Biochemist: The target is the mannitol repressor from Algoriphagus, and the binder is an antibody Fv.

Target sequence: MGDKVDPLLELAVWGNLDRFSDYSLILLNGHVFLEKIIEIALKRMGDPDPEKLSFYSKVIRLKHLLGQSPHSDSIIYSLTELNRLRNKLAHEFKYDAKNGEFHSWSEHIHLNFEGEKYTKFTQRTKIVHAFSFLAINILEASNQE

Starting design: VH: EVQLQESGPSLVKPSQTLSLTCSVTGDSVTSNLWSWIRKFPGNKLEYMGYINSNGYTLYHPSLKSRISITRDTSKNQYYLQLNSVTTEDTATYYCARYVMDYWGQGTSVTVSS VL: DIVLTQSPATLSVTPGDSVSLSCRASQSSQTVIHWYQQKSHESPRLLIKYTSLLVSGIPSRFSGSGSGTDFTLSINSVETEDFGMYFCQQESLDSNTFGGGTKLEIK

Computed backbone of the complex, before any changes:
Amino acid sequence: MGDKVDPLLELAVWGNLDRFSDYSLILLNGHVFLEKIIEIALKRMGDPDPEKLSFYSKVIRLKHLLGQSPHSDSIIYSLTELNRLRNKLAHEFKYDAKNGEFHSWSEHIHLNFEGEKYTKFTQRTKIVHAFSFLAINILEASNQE
Amino acid sequence: EVQLQESGPSLVKPSQTLSLTCSVTGDSVTSNLWSWIRKFPGNKLEYMGYINSNGYTLYHPSLKSRISITRDTSKNQYYLQLNSVTTEDTATYYCARYVMDYWGQGTSVTVSS
Amino acid sequence: DIVLTQSPATLSVTPGDSVSLSCRASQSSQTVIHWYQQKSHESPRLLIKYTSLLVSGIPSRFSGSGSGTDFTLSINSVETEDFGMYFCQQESLDSNTFGGGTKLEIK
Repeated sequence: MGDKVDPLLELAVWGNLDRFSDYSLILLNGHVFLEKIIEIALKRMGDPDPEKLSFYSKVIRLKHLLGQSPHSDSIIYSLTELNRLRNKLAHEFKYDAKNGEFHSWSEHIHLNFEGEKYTKFTQRTKIVHAFSFLAINILEASNQE
Repeated sequence: EVQLQESGPSLVKPSQTLSLTCSVTGDSVTSNLWSWIRKFPGNKLEYMGYINSNGYTLYHPSLKSRISITRDTSKNQYYLQLNSVTTEDTATYYCARYVMDYWGQGTSVTVSS
Repeated sequence: DIVLTQSPATLSVTPGDSVSLSCRASQSSQTVIHWYQQKSHESPRLLIKYTSLLVSGIPSRFSGSGSGTDFTLSINSVETEDFGMYFCQQESLDSNTFGGGTKLEIK
């Protein structure tokens, strides 16, 4: 039973995202992955039942529990933007996940979060890696900075 | 069971500082978020602000220049301080755990000469 | 600032009627709505959180819905204990505000 995200589980989920060549599948599955990460963070910070919340409600709650700092602001911005992209994919018949917005989302994450940067990766691989970056930073921030 | 109780003066003179205490039992002021809300005559509610587990505060923009929310973890209490009050600050003041599933009973404060 | 407009200001009904209380936000930015009941001489009571989630212990005749700028609290078959004030509260990333309230009273 896991009330916390196991670092090995994070690596396994990241590996599952890397199997997709389709940007739409990466976006949809990455969004689900991050939703679970947010749930874990919310439980750590005292939220009794985060699983019932929509993705955006989880982000609002996370914002208030983290407080305001340059680091937490970057987390909240990245999550809000990801949710906007997923909603466009879900609601726009011809939305193209390769239109550059998803890449820009990943570039924001690579620029604003500390960690090893993989400058030799393709755009797709940088996008997948951005999910791991964001997940680790959410979990670290939930440890009562 | 989480319980909250407000305490403080019922009468404050204009230009003075209103200071209220919320005493919390059944939970720690170092977890979750802890709020102050007030209800004006005429049944209008205003969300005044909160303090979170890390001590970060968020205030209503109209109050930002004169409000302070603080806490004392050893007493498991958190506080409202509202500077430079006017008669427009006359209200019933509530403390509550966010999102506001537990409320204090409220304390009536009149600002009058 | 997001302004919430609740309507009607007063709603007079007979027990057994089904009613809807409106809460309209001034901006369509992503927000969620919480709904509270306050009876005379009592503290507010949370009924619905995050737009549509019924709080444990609240009767199932209460429900919440809405999105964008338009939100609704519904009460199916009003009971005598339901009369009182109803407030919506918006929560967004940077703001928390209350609506002006709707008084639900016996006809």

Where is the site?

Structural biologist: It covers helices and loops, mainly from target Met45 to Ser69 and near the C-terminus. All structures and binding outcomes here come from a model, not from measurement. Numbering runs sequentially along each chain, and residues without a heavy-chain or light-chain label belong to the target.

Biochemist: The first trial changes heavy-chain Leu33 to Gln and heavy-chain Tyr56 to Asp. What happens?

Structural biologist: The leucine rests against target His64 and Leu65, the tyrosine against Gly67 and Gln68. Predicted binding is reduced. Neither replacement makes much contact, and the pose shifts. Lost packing probably matters, but the two edits cannot be separated.

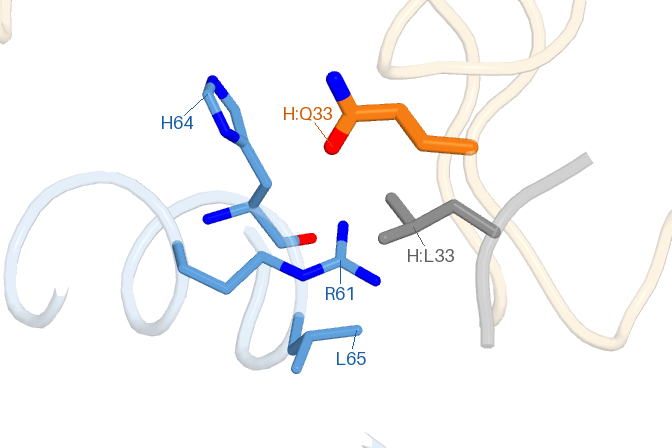
Heavy-chain Leu33 to Gln beside target Arg61, His64 and Leu65, with the old side chain gray, the new one orange and target residues blue. Dashes in these pictures mark polar contacts in a single prediction; only those that persist from model to model count as bonds in the text.

Biochemist: And heavy-chain Leu33 to Val alone?

Structural biologist: Replacing the leucine on His64 and Leu65 again brings a predicted loss, so the start remains the working design. Valine reaches only His64, suggesting that this spot needs length as well as hydrophobicity.

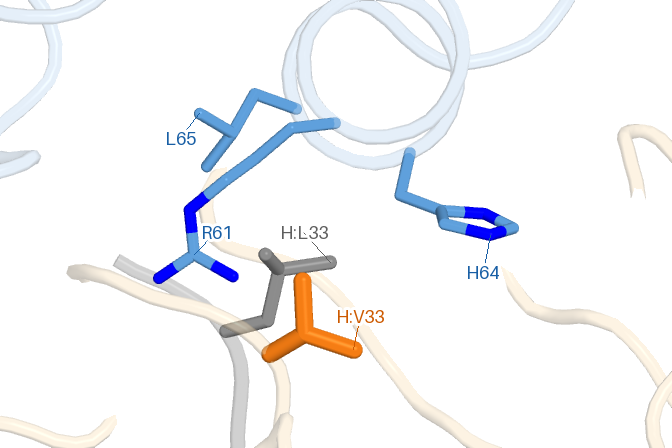
Heavy-chain Leu33 to Val, with target Arg61, His64 and Leu65.

Biochemist: What about light-chain Asn96 to Ile?

Structural biologist: The asparagine only grazes His64. Predicted binding is improved, and the edit is kept. Isoleucine settles against the histidine, probably giving its ring a better nonpolar surface.

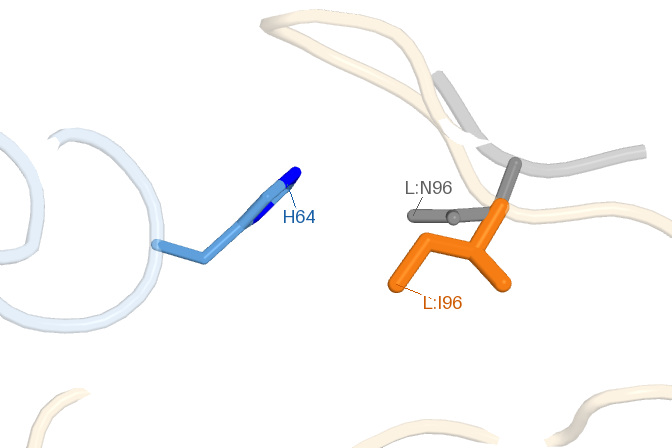
Light-chain Asn96 to Ile, with target His64.

Biochemist: How does heavy-chain Tyr50 to Glu fare?

Structural biologist: The tyrosine lies against His64 and hydrogen-bonds to it. The variant is less likely to bind, by the model. Glutamate keeps both interactions, though contacts rearrange elsewhere and heavy-chain Asn32 loses Gly46. A flexible, charged side chain may substitute poorly for the ring.

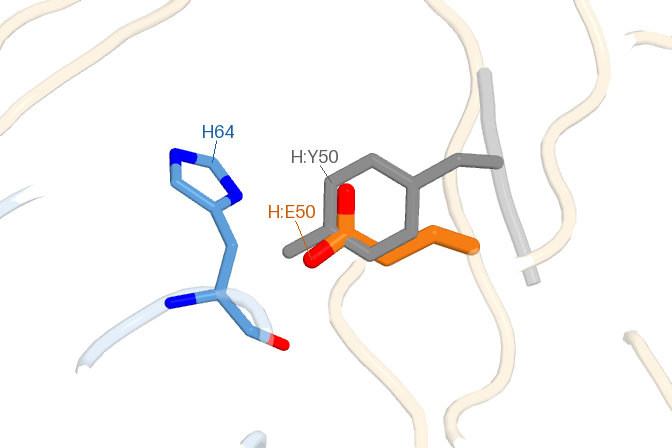
Heavy-chain Tyr50 to Glu, with target His64.

Biochemist: And light-chain Gln30 to Asn?

Structural biologist: The glutamine touches target Tyr56. Predicted binding is essentially unchanged, so the edit is not adopted. The shorter amide makes the same contact, apparently with enough reach.

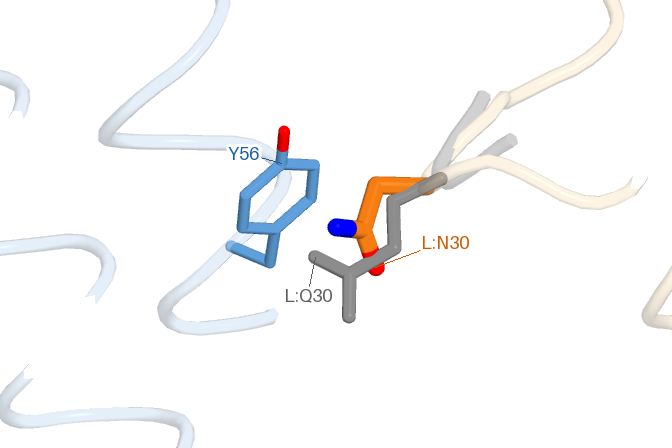
Light-chain Gln30 to Asn, with target Tyr56.

Biochemist: What comes of heavy-chain Ser53 to Arg together with heavy-chain Met100 to Gly?

Structural biologist: The serine just brushes Met45 and Leu65, while the binder's methionine has no stable target contact. There is a predicted gain, and both edits join the working design. Arginine lies against Met45 and hydrogen-bonds to the backbones of Leu65 and Ser142; glycine makes no lasting contact. Arginine's reach and multiple donors plausibly help, but neither edit is tested alone.

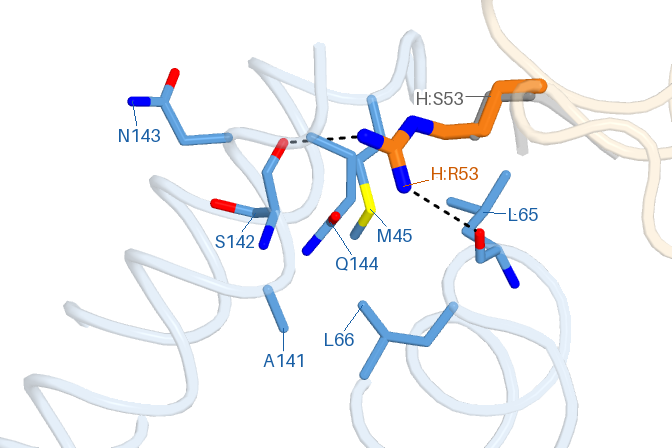
Heavy-chain Ser53 to Arg, with target residues including Met45, Leu65 and Ser142.

Biochemist: What about light-chain Leu93 to Arg?

Structural biologist: The leucine nestles among target Tyr56, Val59, Ile60, Lys63 and Ile76. Predicted binding stays about level, and leucine remains. Arginine touches Lys63, Ile76 and Thr80 and hydrogen-bonds to Thr80, perhaps offsetting the hydrophobic contacts it gives up.

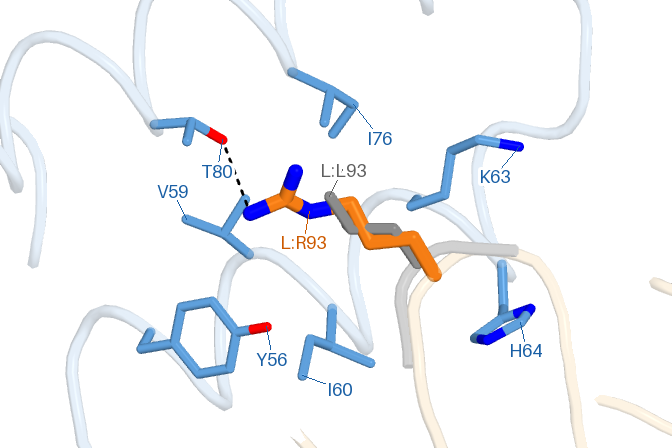
Light-chain Leu93 to Arg, with target residues including Ile60, Lys63, Ile76 and Thr80.

Biochemist: And light-chain Ser29 to Val?

Structural biologist: The serine has no persistent target contact. Predicted binding is effectively unchanged, so serine stays. Valine does not engage the target either, which probably explains the tie.

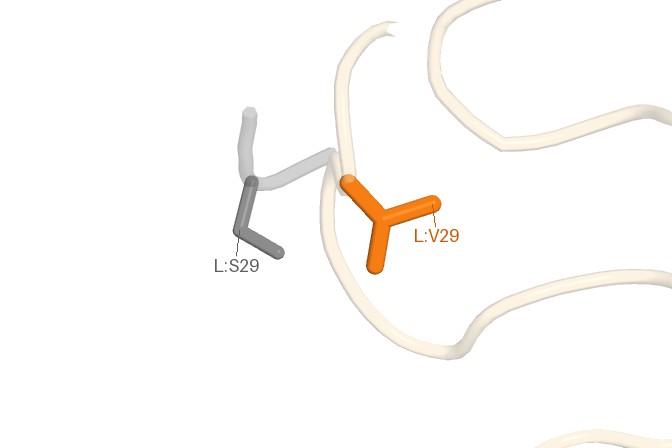
Light-chain Ser29 to Val, with the old binder overlaid on the new pose and no target residue near enough to draw.

Biochemist: How about heavy-chain Leu58 to Ser with light-chain Leu93 to Gly?

Structural biologist: The heavy-chain leucine skims His64, while the light-chain leucine covers the patch around Val59, Ile60 and Ile76. The predicted loss is large. Serine makes no stable contact, and glycine scarcely reaches Lys63. Uncovering that hydrophobic patch is the likely cause, although the heavy-chain edit may contribute.

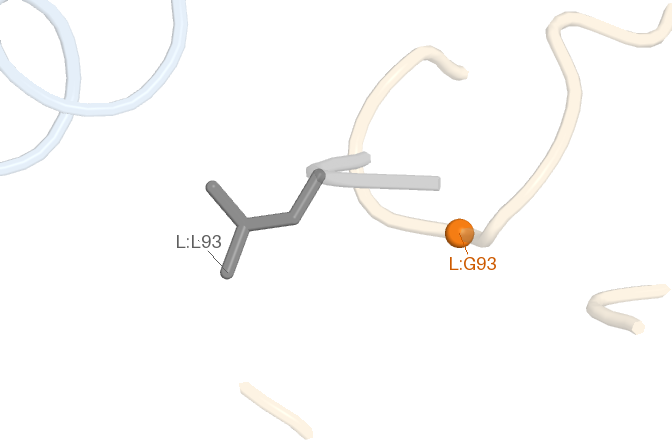
Light-chain Leu93 to Gly, with the old binder overlaid on the new pose and no target residue near enough to draw.

Biochemist: What does heavy-chain Tyr56 to Phe do?

Structural biologist: The tyrosine lies along Gly67 and Gln68, hydrogen-bonding to the latter. The model finds binding about equally likely, and tyrosine is retained. Phenylalanine keeps the packing without the bond, so the hydroxyl seems dispensable.

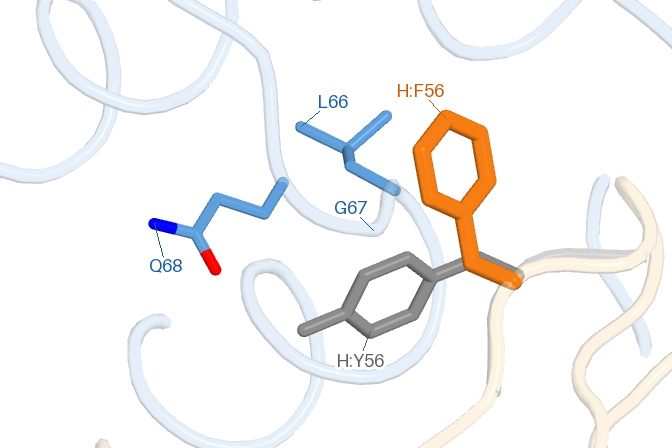
Heavy-chain Tyr56 to Phe, with target Leu66, Gly67 and Gln68.

Biochemist: And heavy-chain Tyr50 to Trp?

Structural biologist: This tyrosine offers His64 both packing and a hydrogen bond. Predicted binding is reduced. Tryptophan keeps only the packing, and heavy-chain Tyr56 loses hold of Gln68. Alongside the glutamate result, this suggests that tyrosine's particular combination of ring size and hydroxyl suits the position.

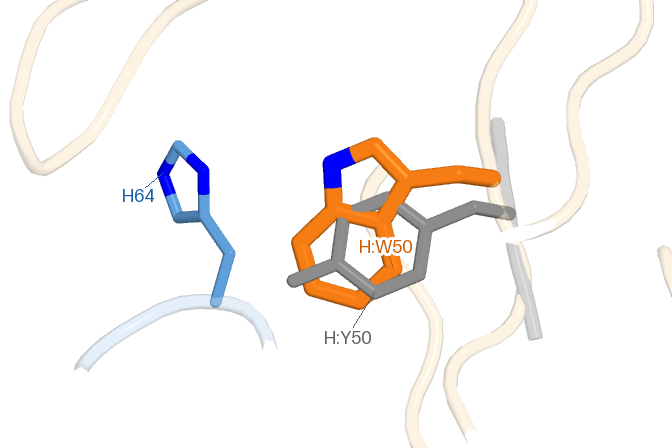
Heavy-chain Tyr50 to Trp, with target His64.

Biochemist: What about heavy-chain Tyr98 to Leu?

Structural biologist: The tyrosine contacts Arg61 and Leu65, with a hydrogen bond to Arg61. There is no clear predicted change, and the working design stands. Leucine rests against Pro48 and Arg61, so neither the ring nor its bond appears essential.

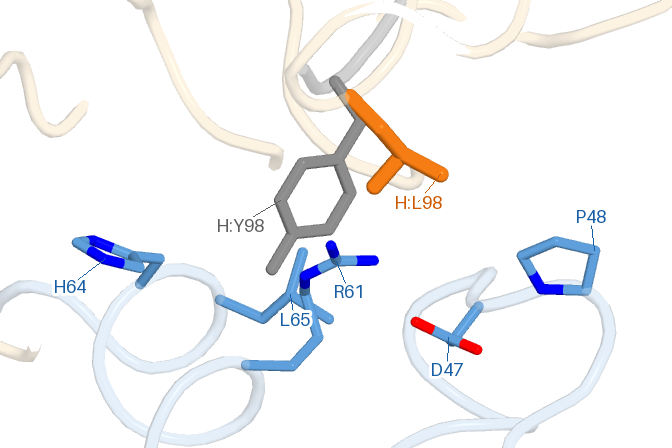
Heavy-chain Tyr98 to Leu, with target residues including Pro48, Arg61 and Leu65.

Biochemist: What follows from heavy-chain Asn52 to Arg with light-chain Leu53 to Lys?

Structural biologist: The asparagine hydrogen-bonds to the backbones of His64 and Leu65, and the binder's leucine leans on target Lys52. Predicted binding is greatly reduced. The model cannot place the antibody reliably, leaving no new contacts to interpret. Arginine might crowd the backbone, or lysine might repel Lys52, but both ideas are conjecture.

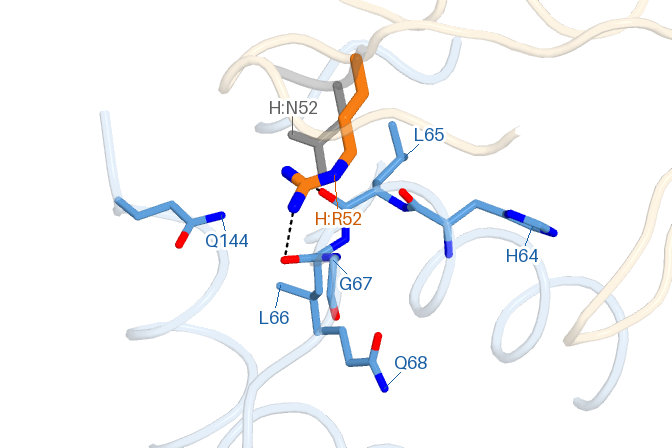
Heavy-chain Asn52 to Arg, with target His64 through Gln68 and Gln144.

Biochemist: And heavy-chain Tyr98 to Gly?

Structural biologist: This removes the ring lying against Arg61 and Leu65. The variant is more likely to bind, by the model, and becomes the working design. Glycine has no stable target contact, but heavy-chain Arg53 and heavy-chain Asn54 gain hydrogen bonds to Ser69. Removing bulk may let the loops settle differently. The contacts explain this only partly, since the leucine variant also gains one of those bonds.

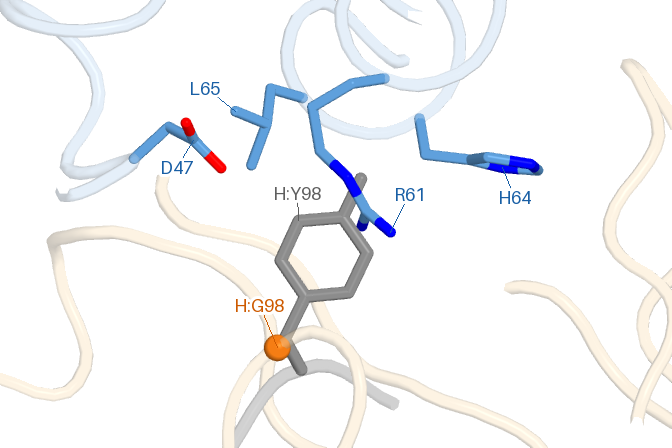
Heavy-chain Tyr98 to Gly, with target Asp47, Arg61, His64 and Leu65.

Biochemist: How does light-chain Ser92 to Phe fare?

Structural biologist: The serine's backbone hydrogen-bonds to His64. The result is a predicted loss. Phenylalanine reaches target Tyr56 and Thr80, but the pose shifts and heavy-chain Asn32 loses its bonds to Met45 and Gly46. Accommodating the ring seems to cost more than it adds.

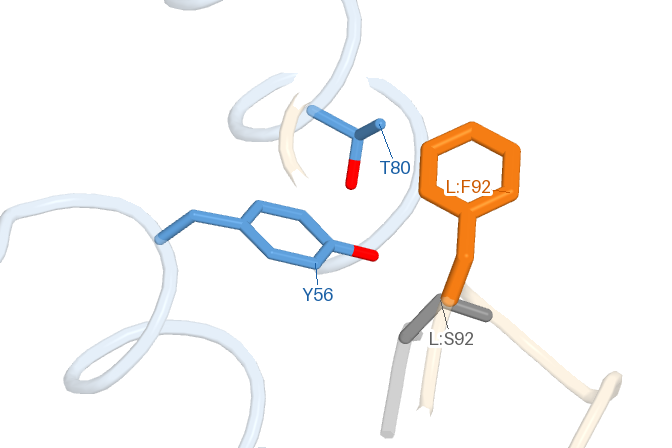
Light-chain Ser92 to Phe, with target Tyr56 and Thr80 and the old binder overlaid on the new pose.

Biochemist: What about light-chain Tyr50 to Trp with light-chain Leu53 to Glu?

Structural biologist: The tyrosine touches target Leu53 and Ser57 and hydrogen-bonds to Arg61; the binder's leucine touches target Lys52 and Leu53. Predicted binding is reduced. Tryptophan trades the Arg61 bond for packing, while glutamate still meets Lys52 but sits near Asp49. Charge repulsion or the missing bond could be responsible.

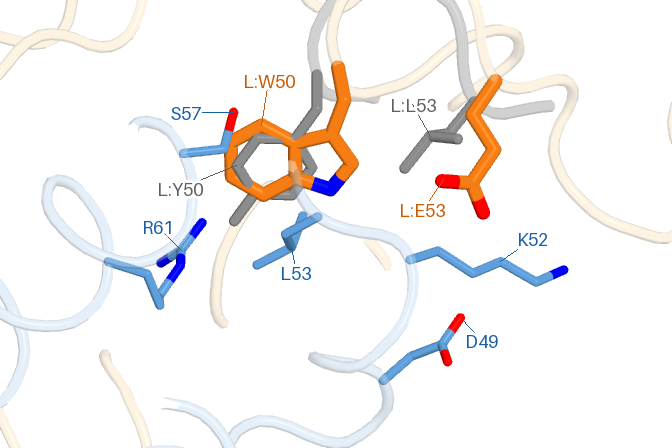
Light-chain Tyr50 to Trp and light-chain Leu53 to Glu, with target Asp49, Lys52, Leu53, Ser57 and Arg61.

Biochemist: Which design is best overall?

Structural biologist: It combines light-chain Asn96 to Ile with the heavy-chain edits Ser53 to Arg, Tyr98 to Gly and Met100 to Gly. Predicted binding is greatly improved over the start, and the interface is modelled with confidence.

Final design: VH: EVQLQESGPSLVKPSQTLSLTCSVTGDSVTSNLWSWIRKFPGNKLEYMGYINRNGYTLYHPSLKSRISITRDTSKNQYYLQLNSVTTEDTATYYCARGVGDYWGQGTSVTVSS VL: DIVLTQSPATLSVTPGDSVSLSCRASQSSQTVIHWYQQKSHESPRLLIKYTSLLVSGIPSRFSGSGSGTDFTLSINSVETEDFGMYFCQQESLDSITFGGGTKLEIK

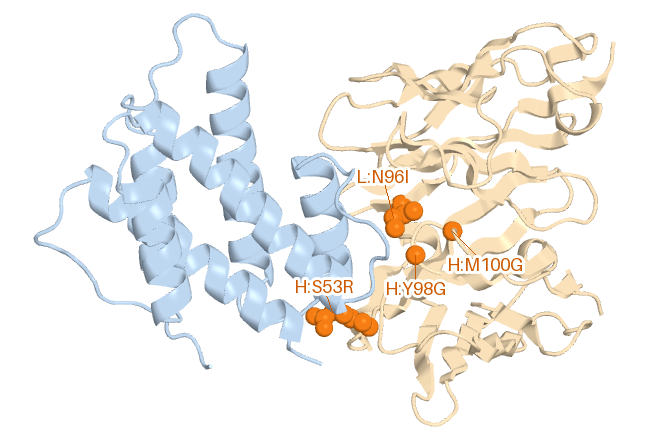
The final complex, with the target pale blue, the binder pale orange and side chains that differ from the start as orange spheres.

Biochemist: So what does this target want from a binder?

Structural biologist: The predictions favor surrounding target His64 with heavy-chain Leu33, heavy-chain Tyr50 and the backbone of a small light-chain Ser92. They also favor nonpolar light-chain Ile96, though its His64 contact is not evident in the final complex. The patch around Ile60 appears to need a substantial side chain at light-chain position 93, where leucine and arginine do similarly well. At heavy-chain position 56, either tyrosine or phenylalanine serves.

Around this core, the favored design hydrogen-bonds to target backbone through heavy-chain Asn32, Asn52, Arg53 and Asn54, and has glycine at heavy-chain position 98. Light-chain Lys49, Glu91 and Asp94 form salt bridges with target Asp49, Arg61 and Lys63 respectively, although no trial edits them.

The predictions disfavor shortening heavy-chain Leu33, replacing heavy-chain Tyr50 with glutamate or tryptophan, and adding bulk at light-chain position 92. Less certainly, because the edits come in pairs, they warn against stripping the side chain from light-chain Leu93, enlarging heavy-chain Asn52 or putting a charge at light-chain position 53.